# Substitutions in an antibody Fv modelled against a phage virion protein

## The starting design

The starting design was an antibody Fv of 230 residues, modelled against a virion structural protein from an unclassified Caudoviricetes phage. The target sequence may represent a single domain of that protein. All structures and effects on binding reported here came from computation, and none from experiment.

Target sequence: MSETLSVKRYIQASEIDDTLSDYIGRTFIVKRNGITTAVTLDKVKTNKIYLKRMGDRQDGFSLPRAEFGKYYQLAP

Starting design: VH: EVKLVESGGGLVKPGGSLKLSCAASGFTFDIYRMSWVRQTPEKRLEWVATIFPRPNTAYSLDSVKGRFTFFRDNARNTLYLQMSSLRSEDTAMYFCSRANFGGSMEYWGQGTLVTVSS VL: DVLMTQTPLSLPVGLGDQASISCRSSQSLLNSNGFTLLEWYLQKPGQSPKLLIYKVSNRASGVPDRFSGSGSGTDFTLKISRVEAEDLGVYYCFQRLPGSSTFGGGTKLEIK

Computed backbone of the complex, before any changes:
Amino acid sequence: MSETLSVKRYIQASEIDDTLSDYIGRTFIVKRNGITTAVTLDKVKTNKIYLKRMGDRQDGFSLPRAEFGKYYQLAP
Amino acid sequence: EVKLVESGGGLVKPGGSLKLSCAASGFTFDIYRMSWVRQTPEKRLEWVATIFPRPNTAYSLDSVKGRFTFFRDNARNTLYLQMSSLRSEDTAMYFCSRANFGGSMEYWGQGTLVTVSS
Amino acid sequence: DVLMTQTPLSLPVGLGDQASISCRSSQSLLNSNGFTLLEWYLQKPGQSPKLLIYKVSNRASGVPDRFSGSGSGTDFTLKISRVEAEDLGVYYCFQRLPGSSTFGGGTKLEIK
């Protein structure tokens, strides 16, 4: 008889190896200065990740792929 | 623990239809690539399809396009394979698998047997 | 379509011997991110396939270090440094470039 409960955890973006493009449109989080910020994964390029801030803002931003992998987590 | 259980296999005549299910447990279903792989009586392995976490996104073997439909029900944690216009060469043990985040098929079910015979 | 050719089809070995299995692809398996998407699977008798090696040379979790993968371009090799009885079964190479994926024809490892 299998366990019916699963433990959900935040998946570190670095664990999402070369399949990161599967998660375009999904929410990722980062914690800065005690504040959790949510972003949407917009585009994946070889060396750059493009994100959109959640809410009413239209502005996106980008950062190095390595930095995204180090600090961001896929929201459950 | 990650668990995958296929069901729905059986004996069917050429031209018939069959629906396979893969019940998943032990992981967050909607974020993983899932695949169907079949093993023929000659013990050849043949990738059939990969179904992506994104809605309505799949790649499949050319010889099954138009005959096999793949979909996932995230609310029921179940992957489906609807087969139609079955042929004798579709006779195989059908496995489902879950990829890791690198895309490799890390977990496999035990398979369900489909036999297409007159 | 990417053809995957394995040799030999059958490989009888003595326990403790080294085994070497070859896989050749009809084209490069390099993806746009610079990774070569070549994998090895083992199917032991009566079991489902299991992942052994991914990205040419990386062992999957729990795979003993007597298994090693190598190769580049279109030529790939799986080696088992000291074959044990639990290593018996059929070994498959596998490519998974976007669009379609292909298994090799398999190599049956058996004790002579």

Binder residues carry the prefix H: for the heavy chain or L: for the light chain, and residues without a prefix belong to the target. Numbering runs sequentially along each chain and follows no antibody scheme.

The heavy chain made most of the initial contacts. In CDR-H1, H:Asp30 formed a salt bridge and a backbone hydrogen bond with Arg26, which lies on a target strand. H:Ile31 made a backbone hydrogen bond to Tyr23 and rested against Leu74. H:Arg33 lay against Thr19 and formed a salt bridge with the helical residue Asp22, which H:Pro53 and H:Arg54 of CDR-H2 also touched. In CDR-H3, H:Phe101 sat against Ile11, Glu15, Ile16 and Tyr23, with a backbone hydrogen bond to Thr19. On the light chain, L:Asn31 hydrogen-bonded to Asp18 and L:Lys55 paired with Asp17.

Each variant was made from the working design, the best one up to that point, and compared with it.

## L:L37S

According to the structural model, L:L37S left binding essentially unaffected. L:Leu37, in CDR-L1, had only grazed Asp18 in a target loop, and the smaller, polar serine made no lasting contact. The leucine had probably contributed little that could be lost. The starting design remained the working design.

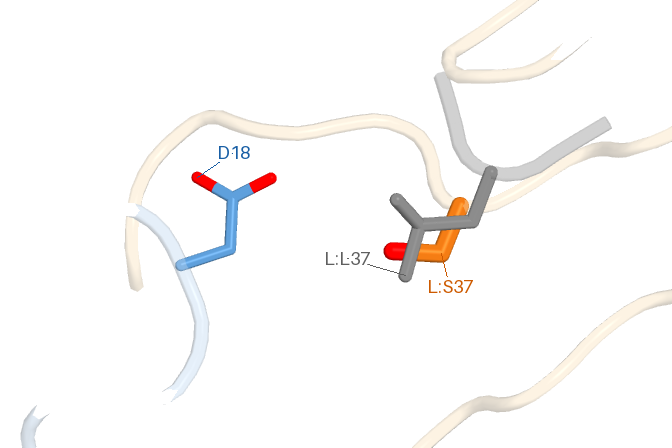
L:L37S beside target Asp18, with the old side chain in gray, the new one in orange and the target's residues in blue. Throughout, dashed lines are the polar contacts of just the one model drawn; the text counts only contacts that most of the models share.

## H:T28Q

With H:T28Q applied, binding was predicted to go up. H:Thr28 in CDR-H1 had scarcely reached the loop residue Lys8, whereas glutamine packed against it. The longer side chain plausibly bridged a gap that threonine could not, while staying polar enough for a position beside a lysine. Elsewhere, H:Phe52 gained a contact with Asp22. This variant became the working design.

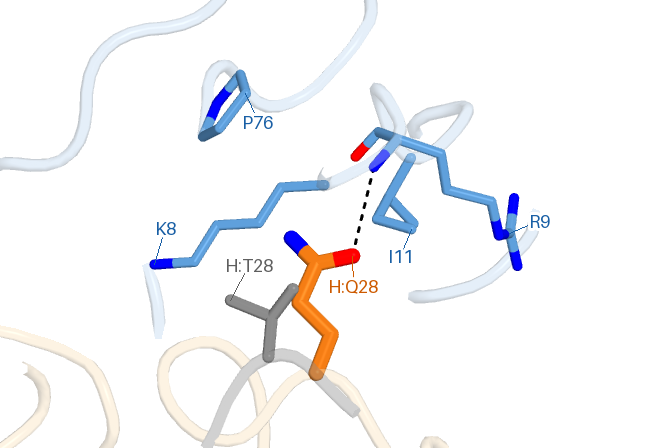
H:T28Q with target Lys8, Arg9, Ile11 and Pro76.

## H:D30Y/F101Y/G103H

For H:D30Y/F101Y/G103H, the model expected binding to fall steeply. The variant could not be placed reliably on the target, so no new contacts could be read.

The old contacts suggested several possible causes. Tyrosine at H:30 removed the charge that had paired with Arg26. Tyrosine at H:101 added a hydroxyl to a ring lying against Ile11, Glu15 and Ile16. Histidine at H:103 put a ring where glycine had just brushed Thr19. Their effects could not be separated, and none was kept.

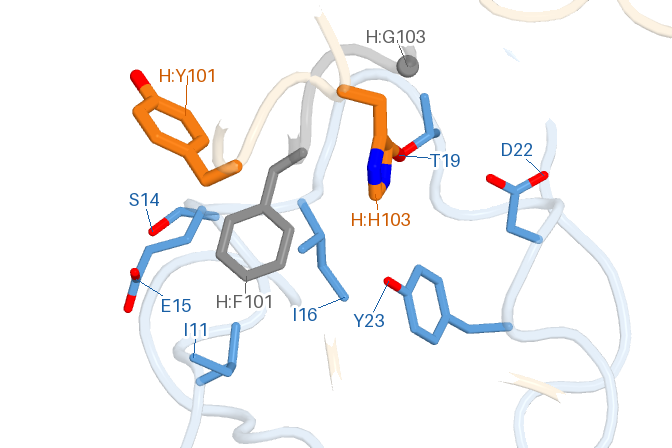
H:F101Y and H:G103H with target Ile11, Ser14, Glu15, Ile16, Thr19, Asp22 and Tyr23.

## H:I31E

The predicted binding outlook for H:I31E was strongly negative. In the working design, H:Ile31 lay against Ile11 and Leu74 and made its backbone hydrogen bond to Tyr23. With glutamate there, the model found no dependable binding arrangement. A carboxylate is costly to strip of water, and these greasy neighbours offered nothing in return, which may explain why one substitution mattered so much. Isoleucine was retained.

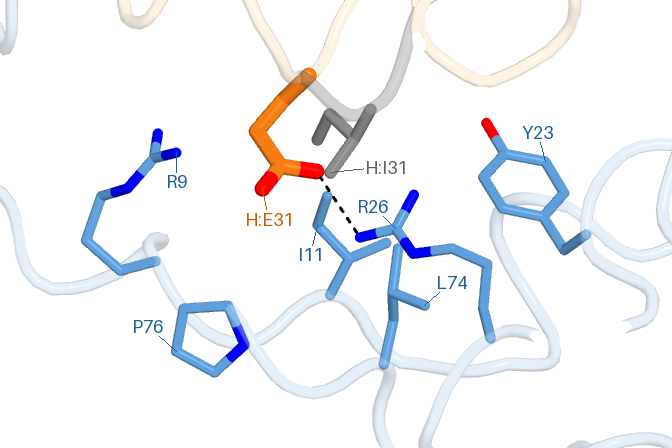
H:I31E with target Arg9, Ile11, Tyr23, Arg26, Leu74 and Pro76.

## H:G102K

Of the working design and the H:G102K variant, the better predicted binder was the variant. H:Gly102 in CDR-H3 had made only glancing contact with Asp18 and Thr19, and lysine packed against Asp18. The gain probably came from supplying a side chain where there had been none. Its positive charge should also suit this acidic stretch, although no salt bridge was seen. H:Lys102 was carried forward alongside H:Gln28.

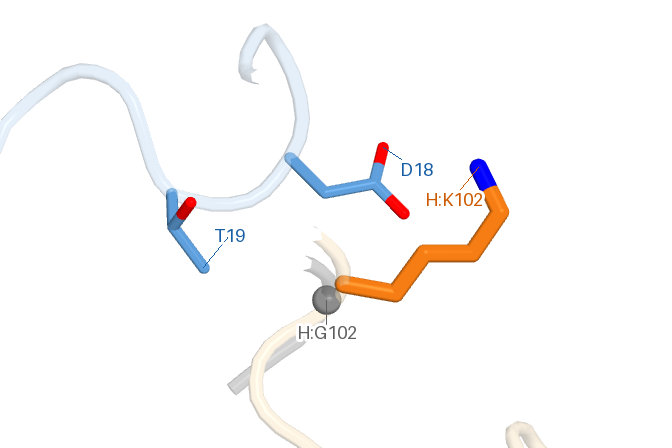
H:G102K with target Asp18 and Thr19.

## H:P53H

Introduced into the working design, H:P53H was a predicted setback for binding. H:Pro53 sat against Asp22 and Tyr23 on the target helix, and histidine touched the same residues, so the contacts did not account for the loss. Proline restricts the backbone and may have held CDR-H2 in a useful shape, or its compact ring may simply have fitted better. The substitution was discarded.

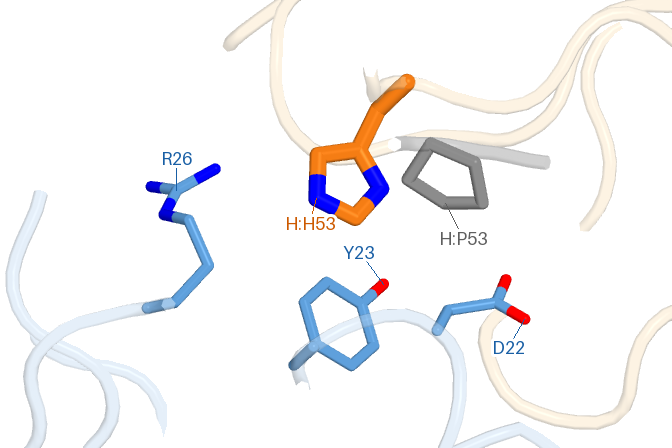
H:P53H with target Asp22, Tyr23 and Arg26.

## H:D30Q/P53W/F101N

According to the structural model, H:D30Q/P53W/F101N greatly decreased binding. The Fv shifted on the target. H:Gln30 hardly reached Arg26, losing the backbone hydrogen bond that aspartate had made. H:Asn101 kept the backbone bond to Thr19 and the contact with Ile16, but gave up Ile11 and Glu15.

New interactions also appeared. H:Trp53 hydrogen-bonded to the backbone of Asp22 and lay against Gly25 and Arg26, and L:Ser32 made a backbone hydrogen bond to Thr46. These apparently did not make up for the disturbed fit, though no single substitution could be blamed. The working design was unchanged.

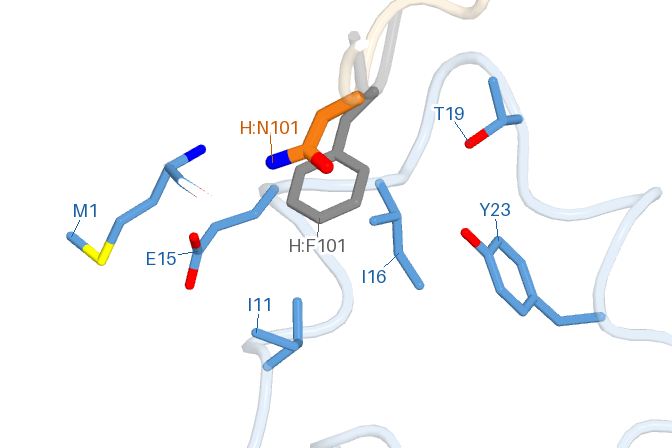
H:F101N with target Met1, Ile11, Glu15, Ile16, Thr19 and Tyr23.

## H:Q28T/F101I/K102G

With H:Q28T/F101I/K102G applied, binding was predicted to go down sharply. H:Thr28 had no stable hold on Lys8, and H:Gly102 only skimmed Glu15, Asp18 and Thr19. H:Ile101 preserved the contacts with Ile11 and Glu15 and the backbone bond to Thr19, but lost Ile16. On the light chain, L:Phe35 gained a contact with Asp17 and L:Arg96 a salt bridge with Asp18.

Because this variant reversed both earlier gains, the loss could not be assigned to the exchange of an aromatic ring for a branched chain at H:101. It was set aside.

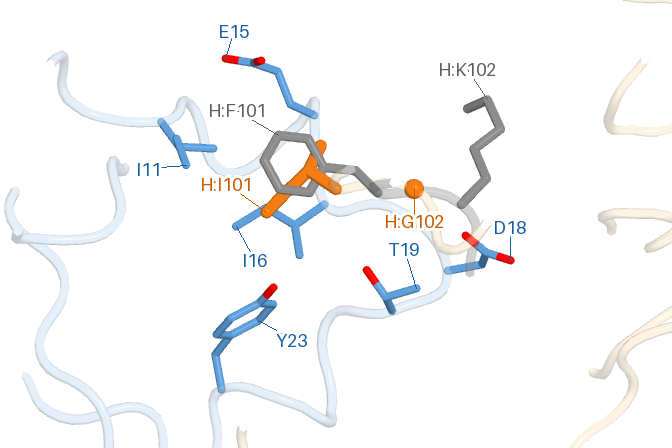
H:F101I and H:K102G with target Ile11, Glu15, Ile16, Asp18, Thr19 and Tyr23.

## H:G103K

For H:G103K, the model expected binding to fall a long way. H:Gly103 had been in slight contact with Thr19, and the lysine variant gave no trustworthy complex. The same exchange had been favourable one residue earlier, so a nearby acidic surface was evidently not enough. This position may lack room for a large side chain, or CDR-H3 may need a backbone conformation that glycine adopts easily. Either would also fit the earlier variant containing H:His103. Glycine stayed.

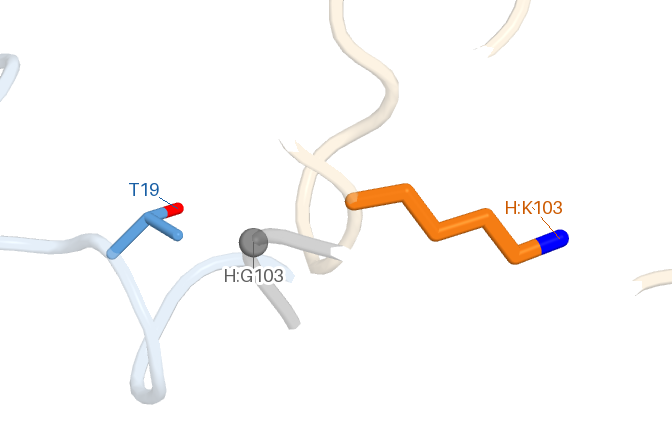
H:G103K next to target Thr19.

## H:R33N/F101Y

The predicted outlook for H:R33N/F101Y was markedly negative. Again, no reliable arrangement on the target emerged. Asparagine is short and neutral, so it could not reproduce the salt bridge from H:Arg33 to Asp22. Tyrosine brought a polar group to the H:101 site beside Ile11 and Ile16. Both variants containing H:Tyr101 had fared poorly, but each had also removed a charged partner of the target, leaving the effect of tyrosine itself unresolved. Neither substitution was kept.

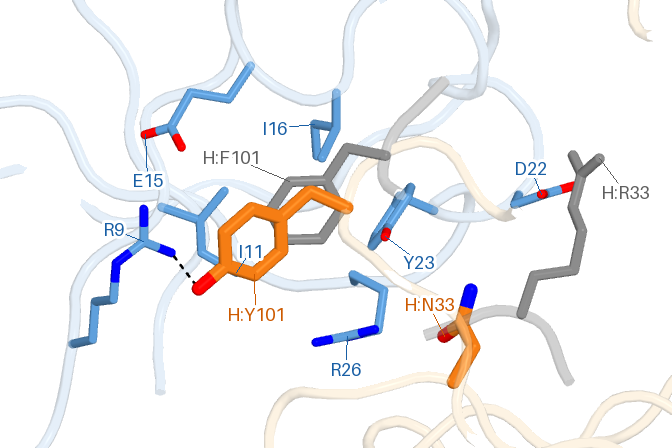
H:R33N/F101Y with target Arg9, Ile11, Glu15, Ile16, Asp22, Tyr23 and Arg26.

## L:S32D/F35I

Between the working design and L:S32D/F35I, the model favoured the variant as the better binder. Both positions lie in CDR-L1, at the rim of the interface. L:Asp32 was only marginally in contact with Thr46, as serine had been, and L:Ile35 grazed Asp18 much as phenylalanine had. The contacts therefore offered no explanation. The added charge or the smaller hydrophobic side chain may have changed how the loop sat. The pair entered the working design together.

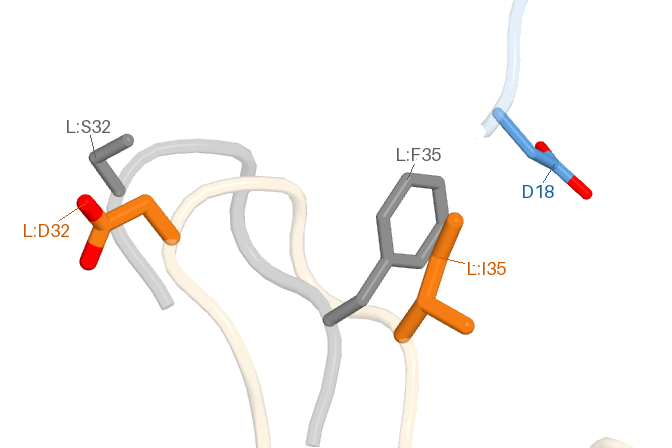
L:S32D/F35I near target Asp18.

## H:G26W with L:N31D/I35H

Introduced together, H:G26W and L:N31D/I35H were a predicted improvement for binding. H:Gly26 in CDR-H1 had lightly touched Ser6, while tryptophan brushed Thr4, Leu5 and Val7 in the target's N-terminal loop. L:Asn31 no longer had a steady target contact by this stage, and aspartate made none either. L:His35 remained at the fringe of Asp18.

A large ring near leucine and valine could offer some hydrophobic contact, but these touches were faint and the tryptophan was not tried alone. All three substitutions were carried forward.

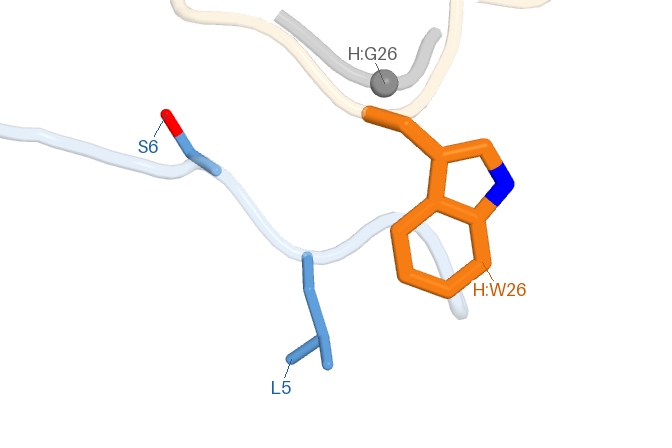
H:G26W with target Leu5 and Ser6.

## H:P53V/F101N with L:N33Q

According to the structural model, H:P53V/F101N with L:N33Q decreased binding. H:Val53 touched both Asp22 and Tyr23, where proline in this working design touched only Asp22. H:Asn101 again kept Ile16 and the backbone bond to Thr19 while losing Ile11. At L:33, faint contacts with Thr46 and Arg65 gave way to equally faint ones with Asp17, Asp18 and Arg65.

Reduced hydrophobic cover at H:101 and the loss of proline's rigidity were both plausible causes, and the variant did not distinguish them. It was not adopted.

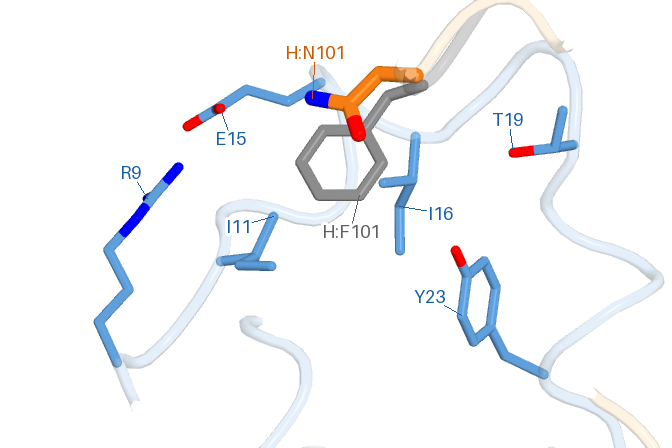
H:F101N with target Arg9, Ile11, Glu15, Ile16, Thr19 and Tyr23.

## L:N33R

With L:N33R applied, binding was predicted to stay about flat. L:Asn33 had only skirted Thr46 and Arg65. Arginine reached further and formed a salt bridge with Asp17, but it also lay against the helical Arg65, bringing two positive charges together. Attraction and repulsion may have roughly cancelled. The working design kept asparagine.

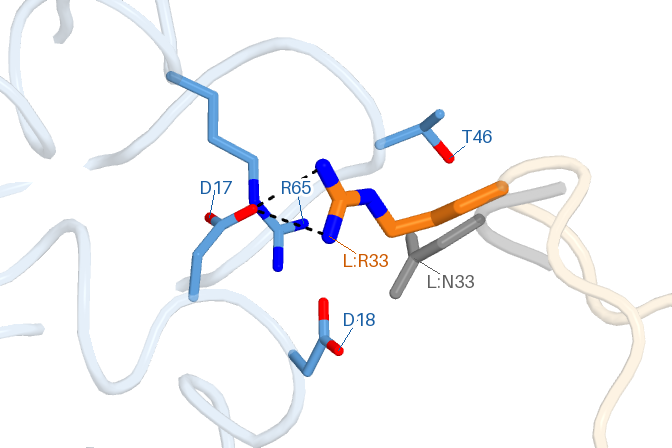
L:N33R with target Asp17, Asp18, Thr46 and Arg65.

## H:R33Q

For H:R33Q, the model expected binding to fall heavily. H:Arg33 had packed against Thr19 and Asp22 and formed a salt bridge with the latter, whereas glutamine barely reached Asp22. H:Gln28 gained a hydrogen bond to the backbone of Arg9, and H:Ile31 gained contacts with Ile11 and Leu74, but these did not compensate. As a lone substitution, this pointed to a need for arginine's reach and charge, consistent with the earlier variant containing H:Asn33. Arginine was retained.

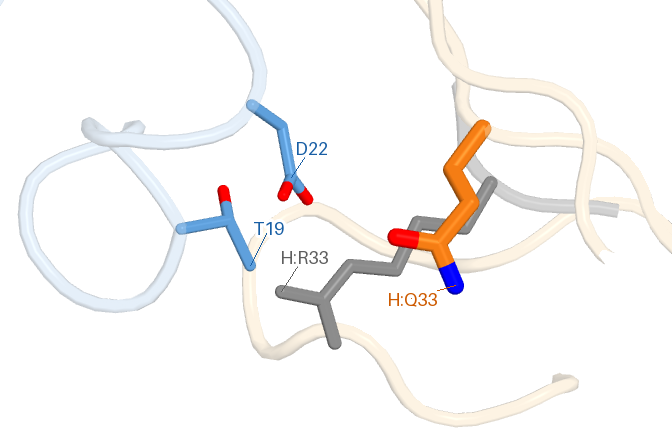
H:R33Q with target Thr19 and Asp22.

## The final design

The best design overall carried H:G26W/T28Q/G102K and L:N31D/S32D/F35H. It was predicted to bind far better than the starting design, and its interface was modelled with confidence.

Final design: VH: EVKLVESGGGLVKPGGSLKLSCAASWFQFDIYRMSWVRQTPEKRLEWVATIFPRPNTAYSLDSVKGRFTFFRDNARNTLYLQMSSLRSEDTAMYFCSRANFKGSMEYWGQGTLVTVSS VL: DVLMTQTPLSLPVGLGDQASISCRSSQSLLDDNGHTLLEWYLQKPGQSPKLLIYKVSNRASGVPDRFSGSGSGTDFTLKISRVEAEDLGVYYCFQRLPGSSTFGGGTKLEIK

The original heavy-chain contacts around Thr19, Asp22, Tyr23 and Arg26 persisted. They were now joined by H:Gln28 against Lys8, H:Lys102 against Asp18 and H:Arg54 against Ile24. L:Lys55 formed its salt bridge with Asp18 in place of Asp17.

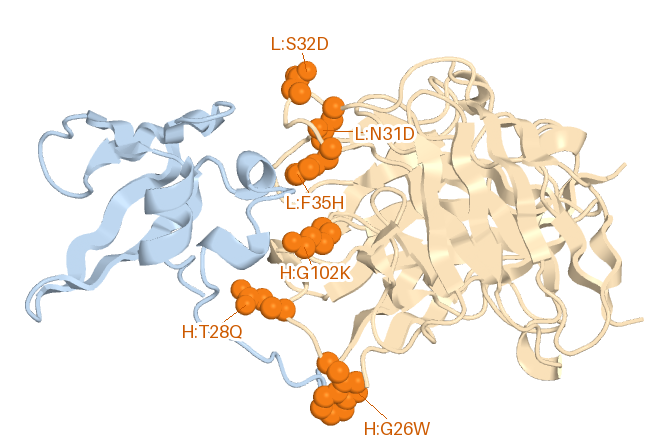
The whole final complex, with the target in pale blue, the binder in pale orange and the side chains that differ from the start as orange spheres.

## What this target wants from a binder

The predictions favoured an interface centred on the target surface from Glu15 to Arg26 and carried mainly by the heavy chain. Single substitutions supported a long, positive side chain at H:33 for Asp22, a hydrophobic one at H:31 near Ile11 and Leu74, proline at H:53 and glycine at H:103. Aspartate at H:30 facing Arg26 and phenylalanine at H:101 over Ile11 and Ile16 also appeared worth keeping, although they were only ever replaced in combination with other residues.

The clearest predicted gains came from lengthening side chains that fell just short of the target, with glutamine at H:28 reaching Lys8 and lysine at H:102 reaching Asp18. Tryptophan at H:26 and the CDR-L1 residues L:Asp31, L:Asp32 and L:His35 arrived in favourable groups, with their individual roles unknown.

The predictions argued against neutralising H:33, placing an acid at H:31, putting a large side chain at H:103 or exchanging H:Pro53 for histidine. They also gave no reward for a salt bridge to Asp17 that brought a positive charge up against Arg65.